Student: The target is a MoaD/ThiS family protein, with this sequence: MAPHHAAMQVRFHGRDHNMEIECDEGTSVREALAAAGVLASTVIVSHDGVVLPHATLLNADVSLLVTTVSSGG

The starting binder, a nanobody numbered sequentially along its chain, is: QVQLVESGGGLVQPGGSLRLSCVASGFTYDSGVLEFMGWFRQAPGKEREGLSRISIGPHIIKSYSDSVKGRFTISRDNAKNTVYLQMNSLKPEDTAVYYCARLYGYYDISEEKYYWGQGTQVTVSS

Co-folded model of the target and the binder:
Amino acid sequence: MAPHHAAMQVRFHGRDHNMEIECDEGTSVREALAAAGVLASTVIVSHDGVVLPHATLLNADVSLLVTTVSSGG
Amino acid sequence: QVQLVESGGGLVQPGGSLRLSCVASGFTYDSGVLEFMGWFRQAPGKEREGLSRISIGPHIIKSYSDSVKGRFTISRDNAKNTVYLQMNSLKPEDTAVYYCARLYGYYDISEEKYYWGQGTQVTVSS
Repeated sequence: MAPHHAAMQVRFHGRDHNMEIECDEGTSVREALAAAGVLASTVIVSHDGVVLPHATLLNADVSLLVTTVSSGG
Repeated sequence: QVQLVESGGGLVQPGGSLRLSCVASGFTYDSGVLEFMGWFRQAPGKEREGLSRISIGPHIIKSYSDSVKGRFTISRDNAKNTVYLQMNSLKPEDTAVYYCARLYGYYDISEEKYYWGQGTQVTVSS
């Protein structure tokens, strides 16, 4: 049984979002959003101004901006 | 039938610690669907507030609100169907009824379809 990697820290921030996620390397943005109670289809996630697809795998501590998507926009 | 039973609440001085437990029963599982257990609290006259979630399944994914990050730790023991909330550095503003919840499916998170426990009182007072 291989040892488990130390948990990494993912922070979601934004106008309506402010959650810390502790997860293993290889957790997707979608999975982290689910842990934060955020429906993935309603938001865009970005890092340093670059939009990340929800299938993006997270492999290090990171702070991510969560922006609610309007139907008009 | 689904049941969630919280325990571990009580009276504690500021700066103290408590460990809450939530034992779940009556669930039949086995899907690849990502599901969570969570801790919530409600103080008198305030809305119920989500504190922390933990995944049920092979991967452990945890979340914390800013109000408790660094002070509260969620954990689980799947063999006992139990989820814990370790609460350290307690403050008077943490005084509330604390609830355990089971969150249905990936899509049910947005609809707040929950099974709730009955709650356990936590009082932080000198």

Tutor: Everything said here about structures and binding comes from computational predictions, not measurements.

Student: What's the binding verdict on the binder mutation K62T?

Tutor: Unfavorable: much weaker predicted binding. Lys62 in CDR2 lies against the target's Glu22, and their backbones share a hydrogen bond. With threonine, the binder cannot be placed reliably on the target, so no new contacts can explain the loss. The starting design remains our baseline.

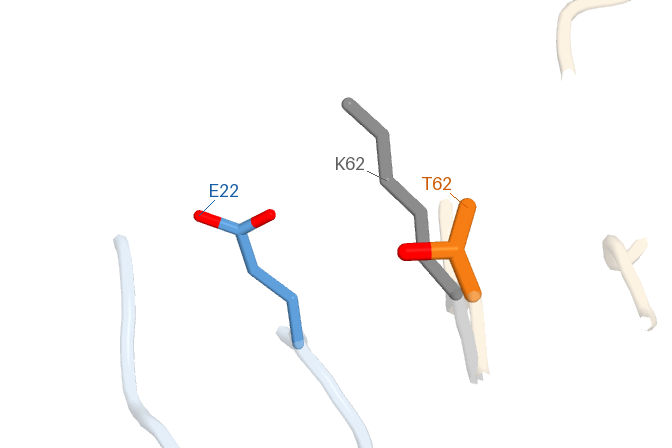
K62T beside the target's Glu22, with the old side chain gray, the new one orange and the target blue. Each close-up shows one of several predicted models, with close polar atoms joined by dashes; a bond that most other predictions lack is treated as absent in the text.

Student: Tell me plainly whether H59K with S110D helps or harms binding.

Tutor: It helps in the predictions, and this mutant becomes the baseline. In CDR2, His59 only grazes the target's Asp24, whereas Lys59 rests against its Glu31 and forms a salt bridge. In CDR3, Ser110 brushes the target's Leu39, and Asp110 finds no steady partner. The charge pairing may contribute, but neither mutation is tested alone.

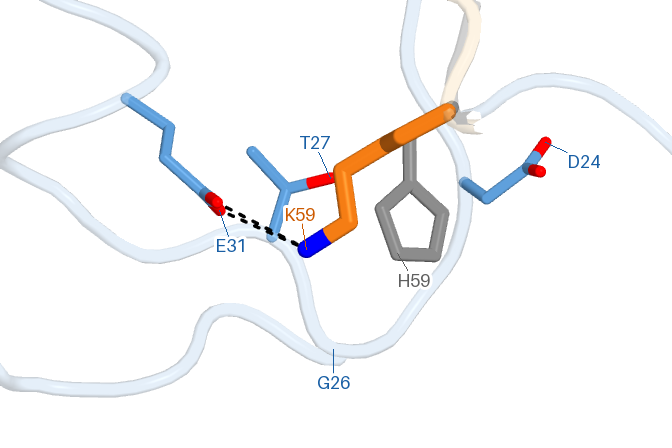
H59K with the target's Asp24, Thr27 and Glu31.

Student: Does the mutant with R53N and K59R bind more tightly than the baseline?

Tutor: Yes, more tightly as modelled, so both carry forward. Arg53 in CDR2 merely skims the target from Ala34 to Gly37, where a helix ends, while the shorter Asn53 hydrogen-bonds to the backbone of Ala35 there. The binder's Arg59 keeps the salt bridge and adds a hydrogen bond to the target's Thr27. Either mutation could be responsible.

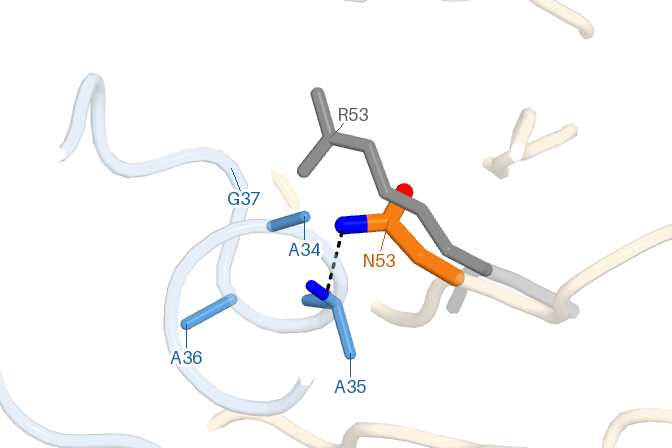
R53N beside the target's Ala34 to Gly37.

Student: What's the verdict on Y29D with R59G?

Tutor: Indifferent: no real change in predicted binding, so the baseline stays. Position 29 in CDR1 has no lasting contact either way. Gly59 gives up the links to the target's Thr27 and Glu31, but elsewhere the binder's Asp66 engages target Asn18 and its Leu103 meets target Ala34. These gains may compensate, or the salt bridge may matter little.

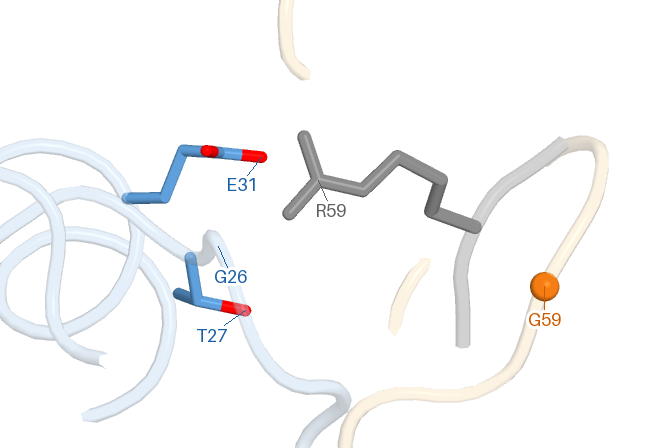
R59G with the target's Gly26, Thr27 and Glu31.

Student: Does N53R with Y107L help or harm?

Tutor: It harms predicted binding, and neither is kept. Arg53 bonds to the target backbone at Ala34 instead of Ala35. In CDR3, Tyr107 grazes the target's Leu39 and Ser41, while Leu107 leans on its Arg30. The binder's framework also loses Tyr64's backbone bond with target Glu20 and Asp66's salt bridge with target Arg11, suggesting a costly shift in the pose.

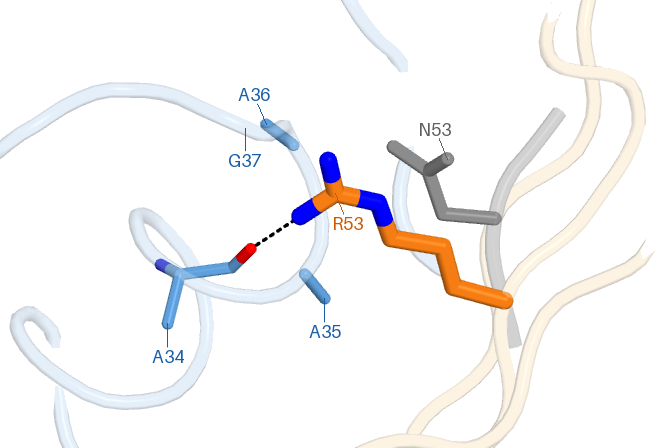
N53R beside the target's Ala34 to Gly37.

Student: Do D108E and D110N together give tighter binding?

Tutor: No, the mutant is predicted to bind about as tightly, so it is set aside. Glu108 loses aspartate's faint contact with the target's Ser41, and Asn110, like Asp110, only brushes the surface. The binder's Tyr106 settles against the target's Leu39, without evident benefit.

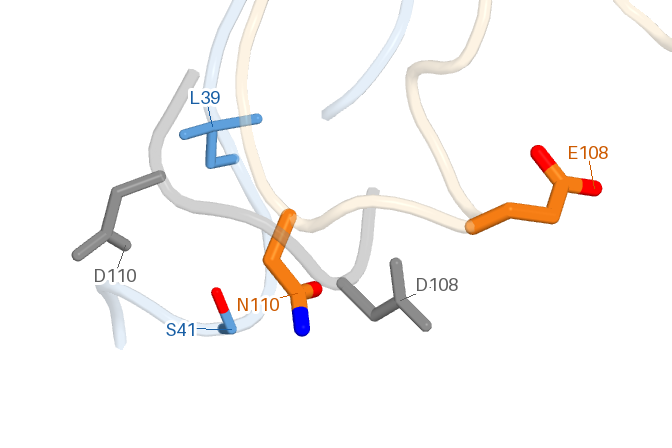
D108E and D110N near the target's Leu39 and Ser41, with the old binder laid onto the new pose.

Student: What's the binding verdict on Y107Q?

Tutor: Indifferent: the computed binding hardly moves, and tyrosine stays. Its ring only skims the target's Leu39 and Ser41, so there is probably little to lose when glutamine makes no steady contact.

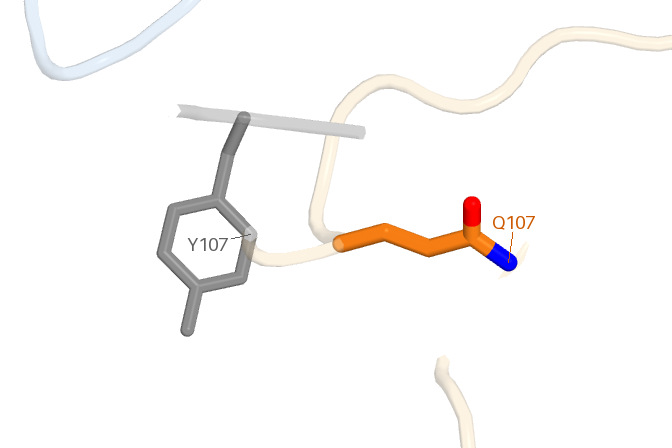
Y107Q, with the old binder overlaid on the new pose.

Student: Tell me plainly whether D110V helps or harms.

Tutor: Neither, really, in the predictions, so Asp110 stays. Aspartate and valine both sit at the fringe of the target's Leu39. Exchanging a charge for a hydrophobic group with so little effect suggests that this position contributes little.

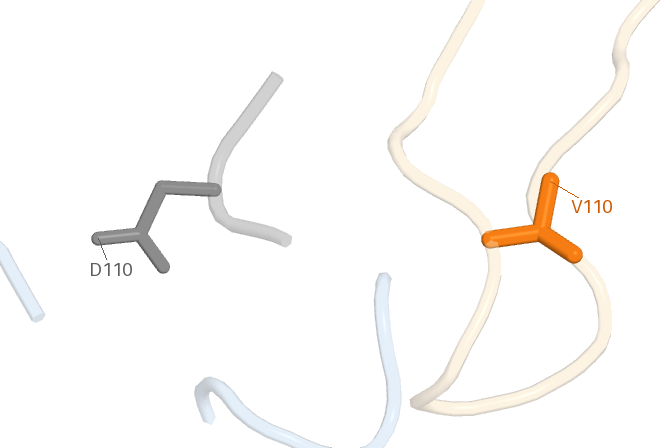
D110V, with the old binder superimposed on the new pose.

Student: Does the mutant with F36S and D110A bind more tightly than the baseline?

Tutor: No, less tightly as modelled, and it is dropped. Phe36 in CDR1 covers Ala34 and Ala35 on the target helix, while serine offers a hydrogen bond to that Ala34's backbone. The binder's Ala110 bonds through its backbone to target Ser41, but its Asn53 and Arg59 lose their hydrogen bonds. Losing the ring's hydrophobic cover is a plausible cause, though the pair cannot establish it.

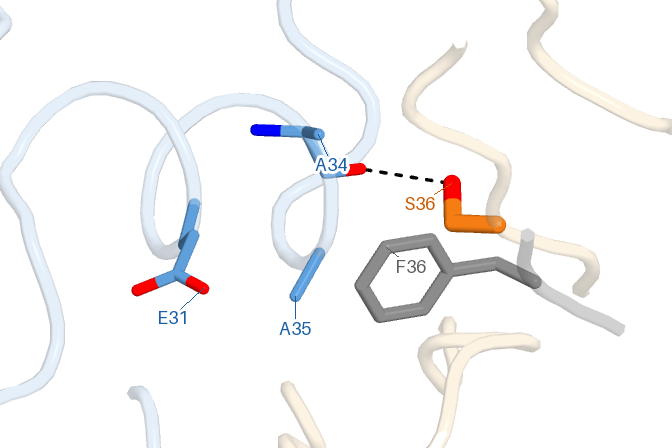
F36S with the target's Glu31, Ala34 and Ala35.

Student: What's the verdict on I60R with D110G?

Tutor: Indifferent: no real change is predicted, and the baseline holds. Ile60 in CDR2 lightly touches the target's Glu22 and Cys23, whereas Arg60 forms a salt bridge with its Asp24. The binder's Gly110 stays marginal. Salt bridges often yield little because both charges must give up favorable contact with water, which may apply here.

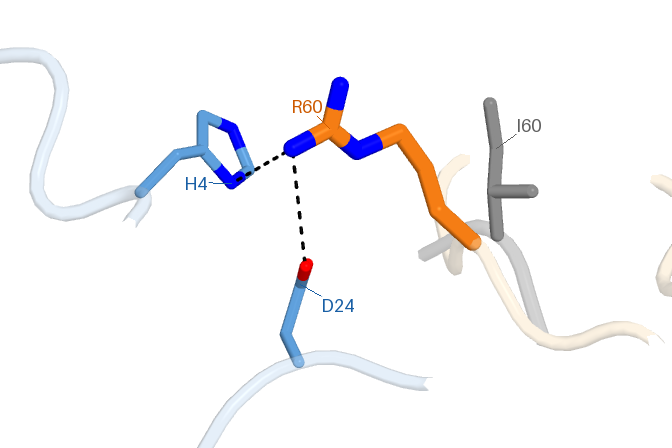
I60R with the target's His4 and Asp24.

Student: Does N53Y help or harm?

Tutor: It harms predicted binding severely, so Asn53 stays. Tyrosine reaches the target's Met19 but forfeits the hydrogen bond to the backbone of its Ala35. The long aromatic side chain probably fits poorly where a compact polar one can bond to the helix end.

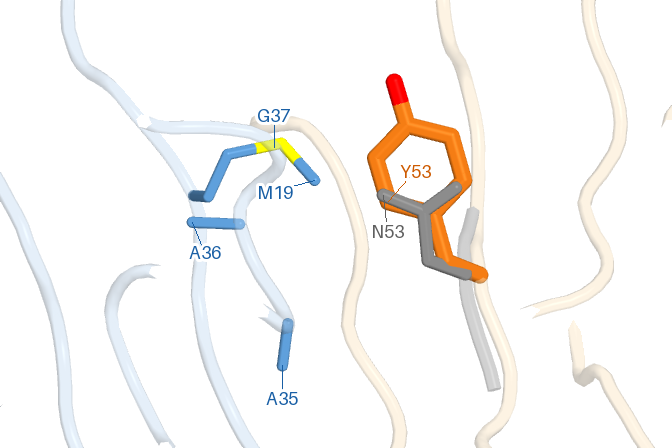
N53Y with the target's Met19, Ala35, Ala36 and Gly37.

Student: Does Y107L alone make binding tighter?

Tutor: No, it is expected to be about as tight, and leucine is not adopted. It trades tyrosine's glancing contacts for packing against the target's Arg30 and Glu31. Since that costs nothing apparent, N53R is the likely cause of the loss when the two are combined.

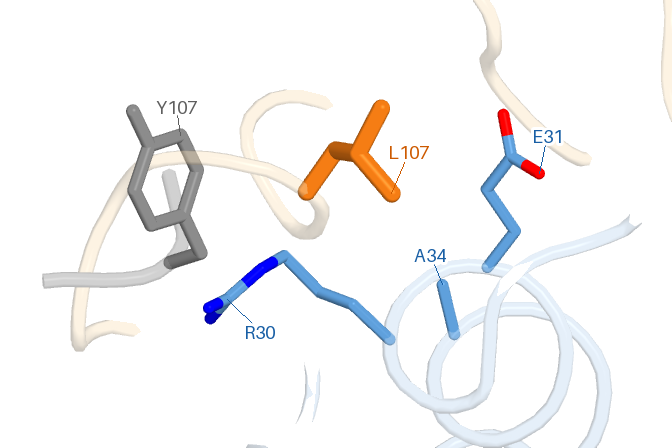
Y107L near the target's Arg30, Glu31 and Ala34, with the old binder laid onto the new pose.

Student: What's the binding verdict on E112I?

Tutor: Favorable: stronger predicted binding, making this the baseline. Glu112 in CDR3 scarcely reaches the target's Gly37, whereas isoleucine nestles against Gly37, Val38 and Leu39. That stretch of target loop is nonpolar, so a branched hydrophobic side chain plausibly suits it better than a carboxylate.

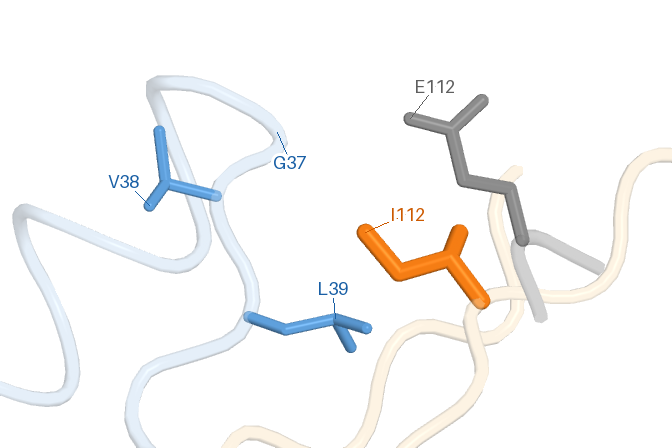
E112I with the target's Gly37, Val38 and Leu39.

Student: Tell me plainly whether F36Y with N53Y helps or harms.

Tutor: It harms modelled binding greatly, and both are discarded. Tyr36 keeps the ring's contact with the target's Ala34 and Ala35 and adds a hydrogen bond to the backbone of its Glu31. Tyr53 presses on the target's Met19 and Ala35 to Gly37, but again loses asparagine's hydrogen bond. Given its earlier result, N53Y could account for the loss, leaving the effect of F36Y unknown.

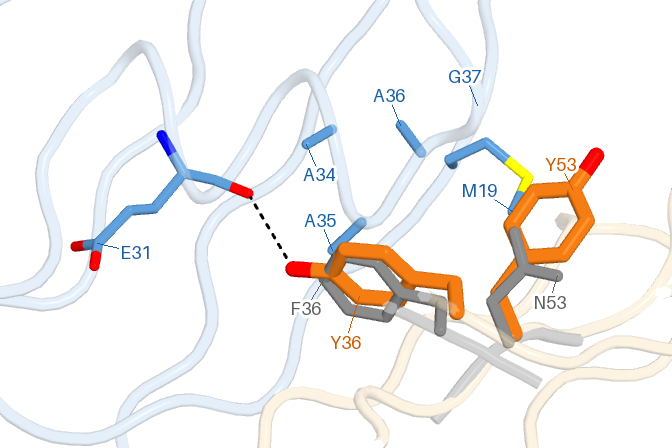
F36Y and N53Y with the target's Met19, Glu31 and Ala34 to Gly37.

Student: Does the K62H mutant bind more tightly than the baseline?

Tutor: No, far less tightly in the predictions, so Lys62 stays. Histidine preserves the backbone bond with the target's Glu22 and even adds a hydrogen bond to it, so the contacts don't explain the drop. Since threonine also fares badly, lysine's positive charge or flexible length may matter beside this acidic strand.

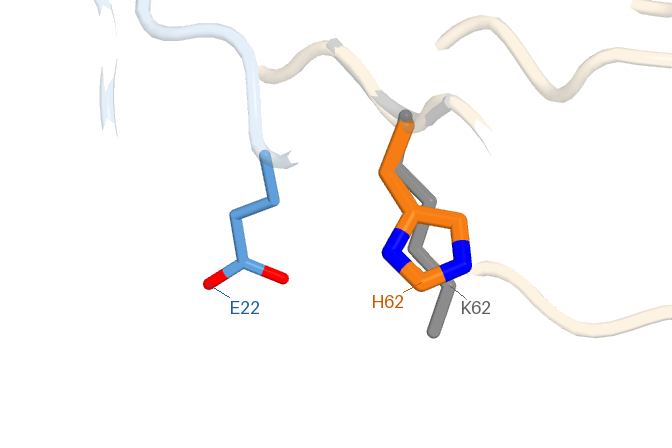
K62H beside the target's Glu22.

Student: What's the verdict on F36D?

Tutor: Unfavorable: weaker computed binding, so Phe36 stays. Aspartate still touches the target's Ala35 but leaves its Ala34, and the binder's Asn53 loses its hydrogen bond. As with serine, a small polar group seems a poor substitute for a ring lying over alanine methyl groups.

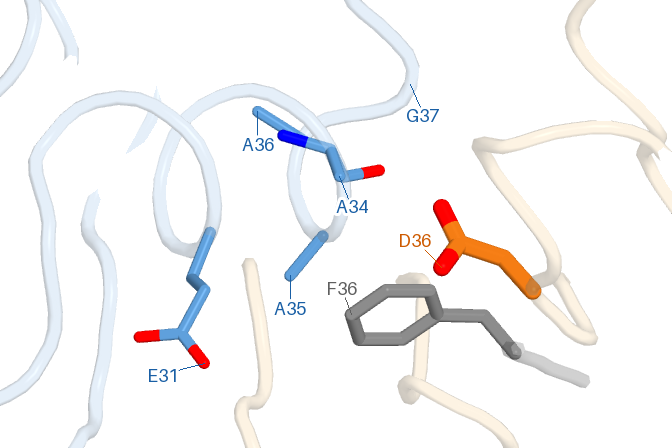
F36D with the target's Glu31 and Ala34 to Gly37.

Student: Does N53H with I61F help or harm?

Tutor: Neither, really, as predicted, and the baseline is unchanged. His53 keeps asparagine's bond to the backbone of the target's Ala35. Ile61 in CDR2 rests on the target's Cys23 and Ala35, and phenylalanine extends that contact to Thr27 and Glu31. Both seem tolerated, at least together, perhaps because each preserves the old role.

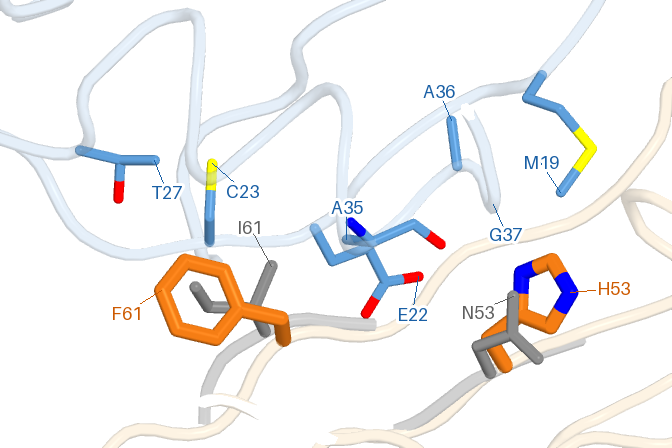
N53H and I61F with target residues including Cys23, Thr27 and Ala35.

Student: Which design comes out best overall?

Tutor: The one carrying R53N, H59R, S110D and E112I, which is predicted to bind far better than the start, with a confidently modelled interface. Its sequence is: QVQLVESGGGLVQPGGSLRLSCVASGFTYDSGVLEFMGWFRQAPGKEREGLSNISIGPRIIKSYSDSVKGRFTISRDNAKNTVYLQMNSLKPEDTAVYYCARLYGYYDIDEIKYYWGQGTQVTVSS

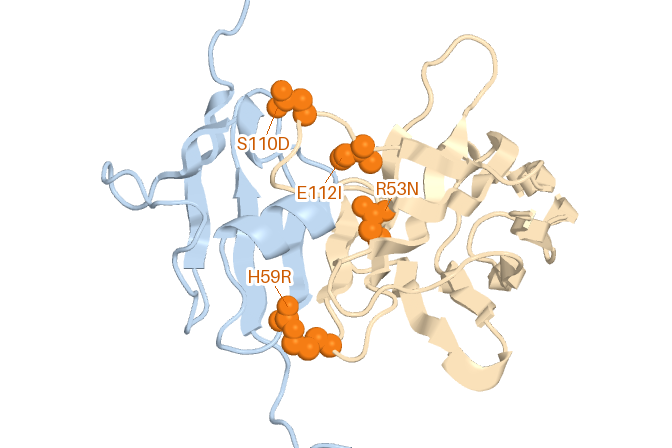
The final complex, with the target pale blue, the binder pale orange and side chains that differ from the start as orange spheres.

Student: So what does this target want from a binder?

Tutor: The predictions favor backbone pairing with its acidic strand: binder Lys62 with target Glu22, and binder Tyr64 with target Glu20, alongside a salt bridge from binder Asp66 to target Arg11. At the target's helix, they favor Phe36 over the alanines, a hydrophobic side chain at binder position 61, and a compact hydrogen-bond donor at 53, asparagine or perhaps histidine. Against the target's loop from Gly37 to Leu39, they favor a hydrophobic residue such as Ile112.

Binder positions 107 and 110 accept varied side chains, and salt bridges from 59 or 60 bring no dependable gain. The predictions argue against threonine or histidine at 62, small polar residues at 36, and tyrosine or probably arginine at 53, even when they bring new contacts.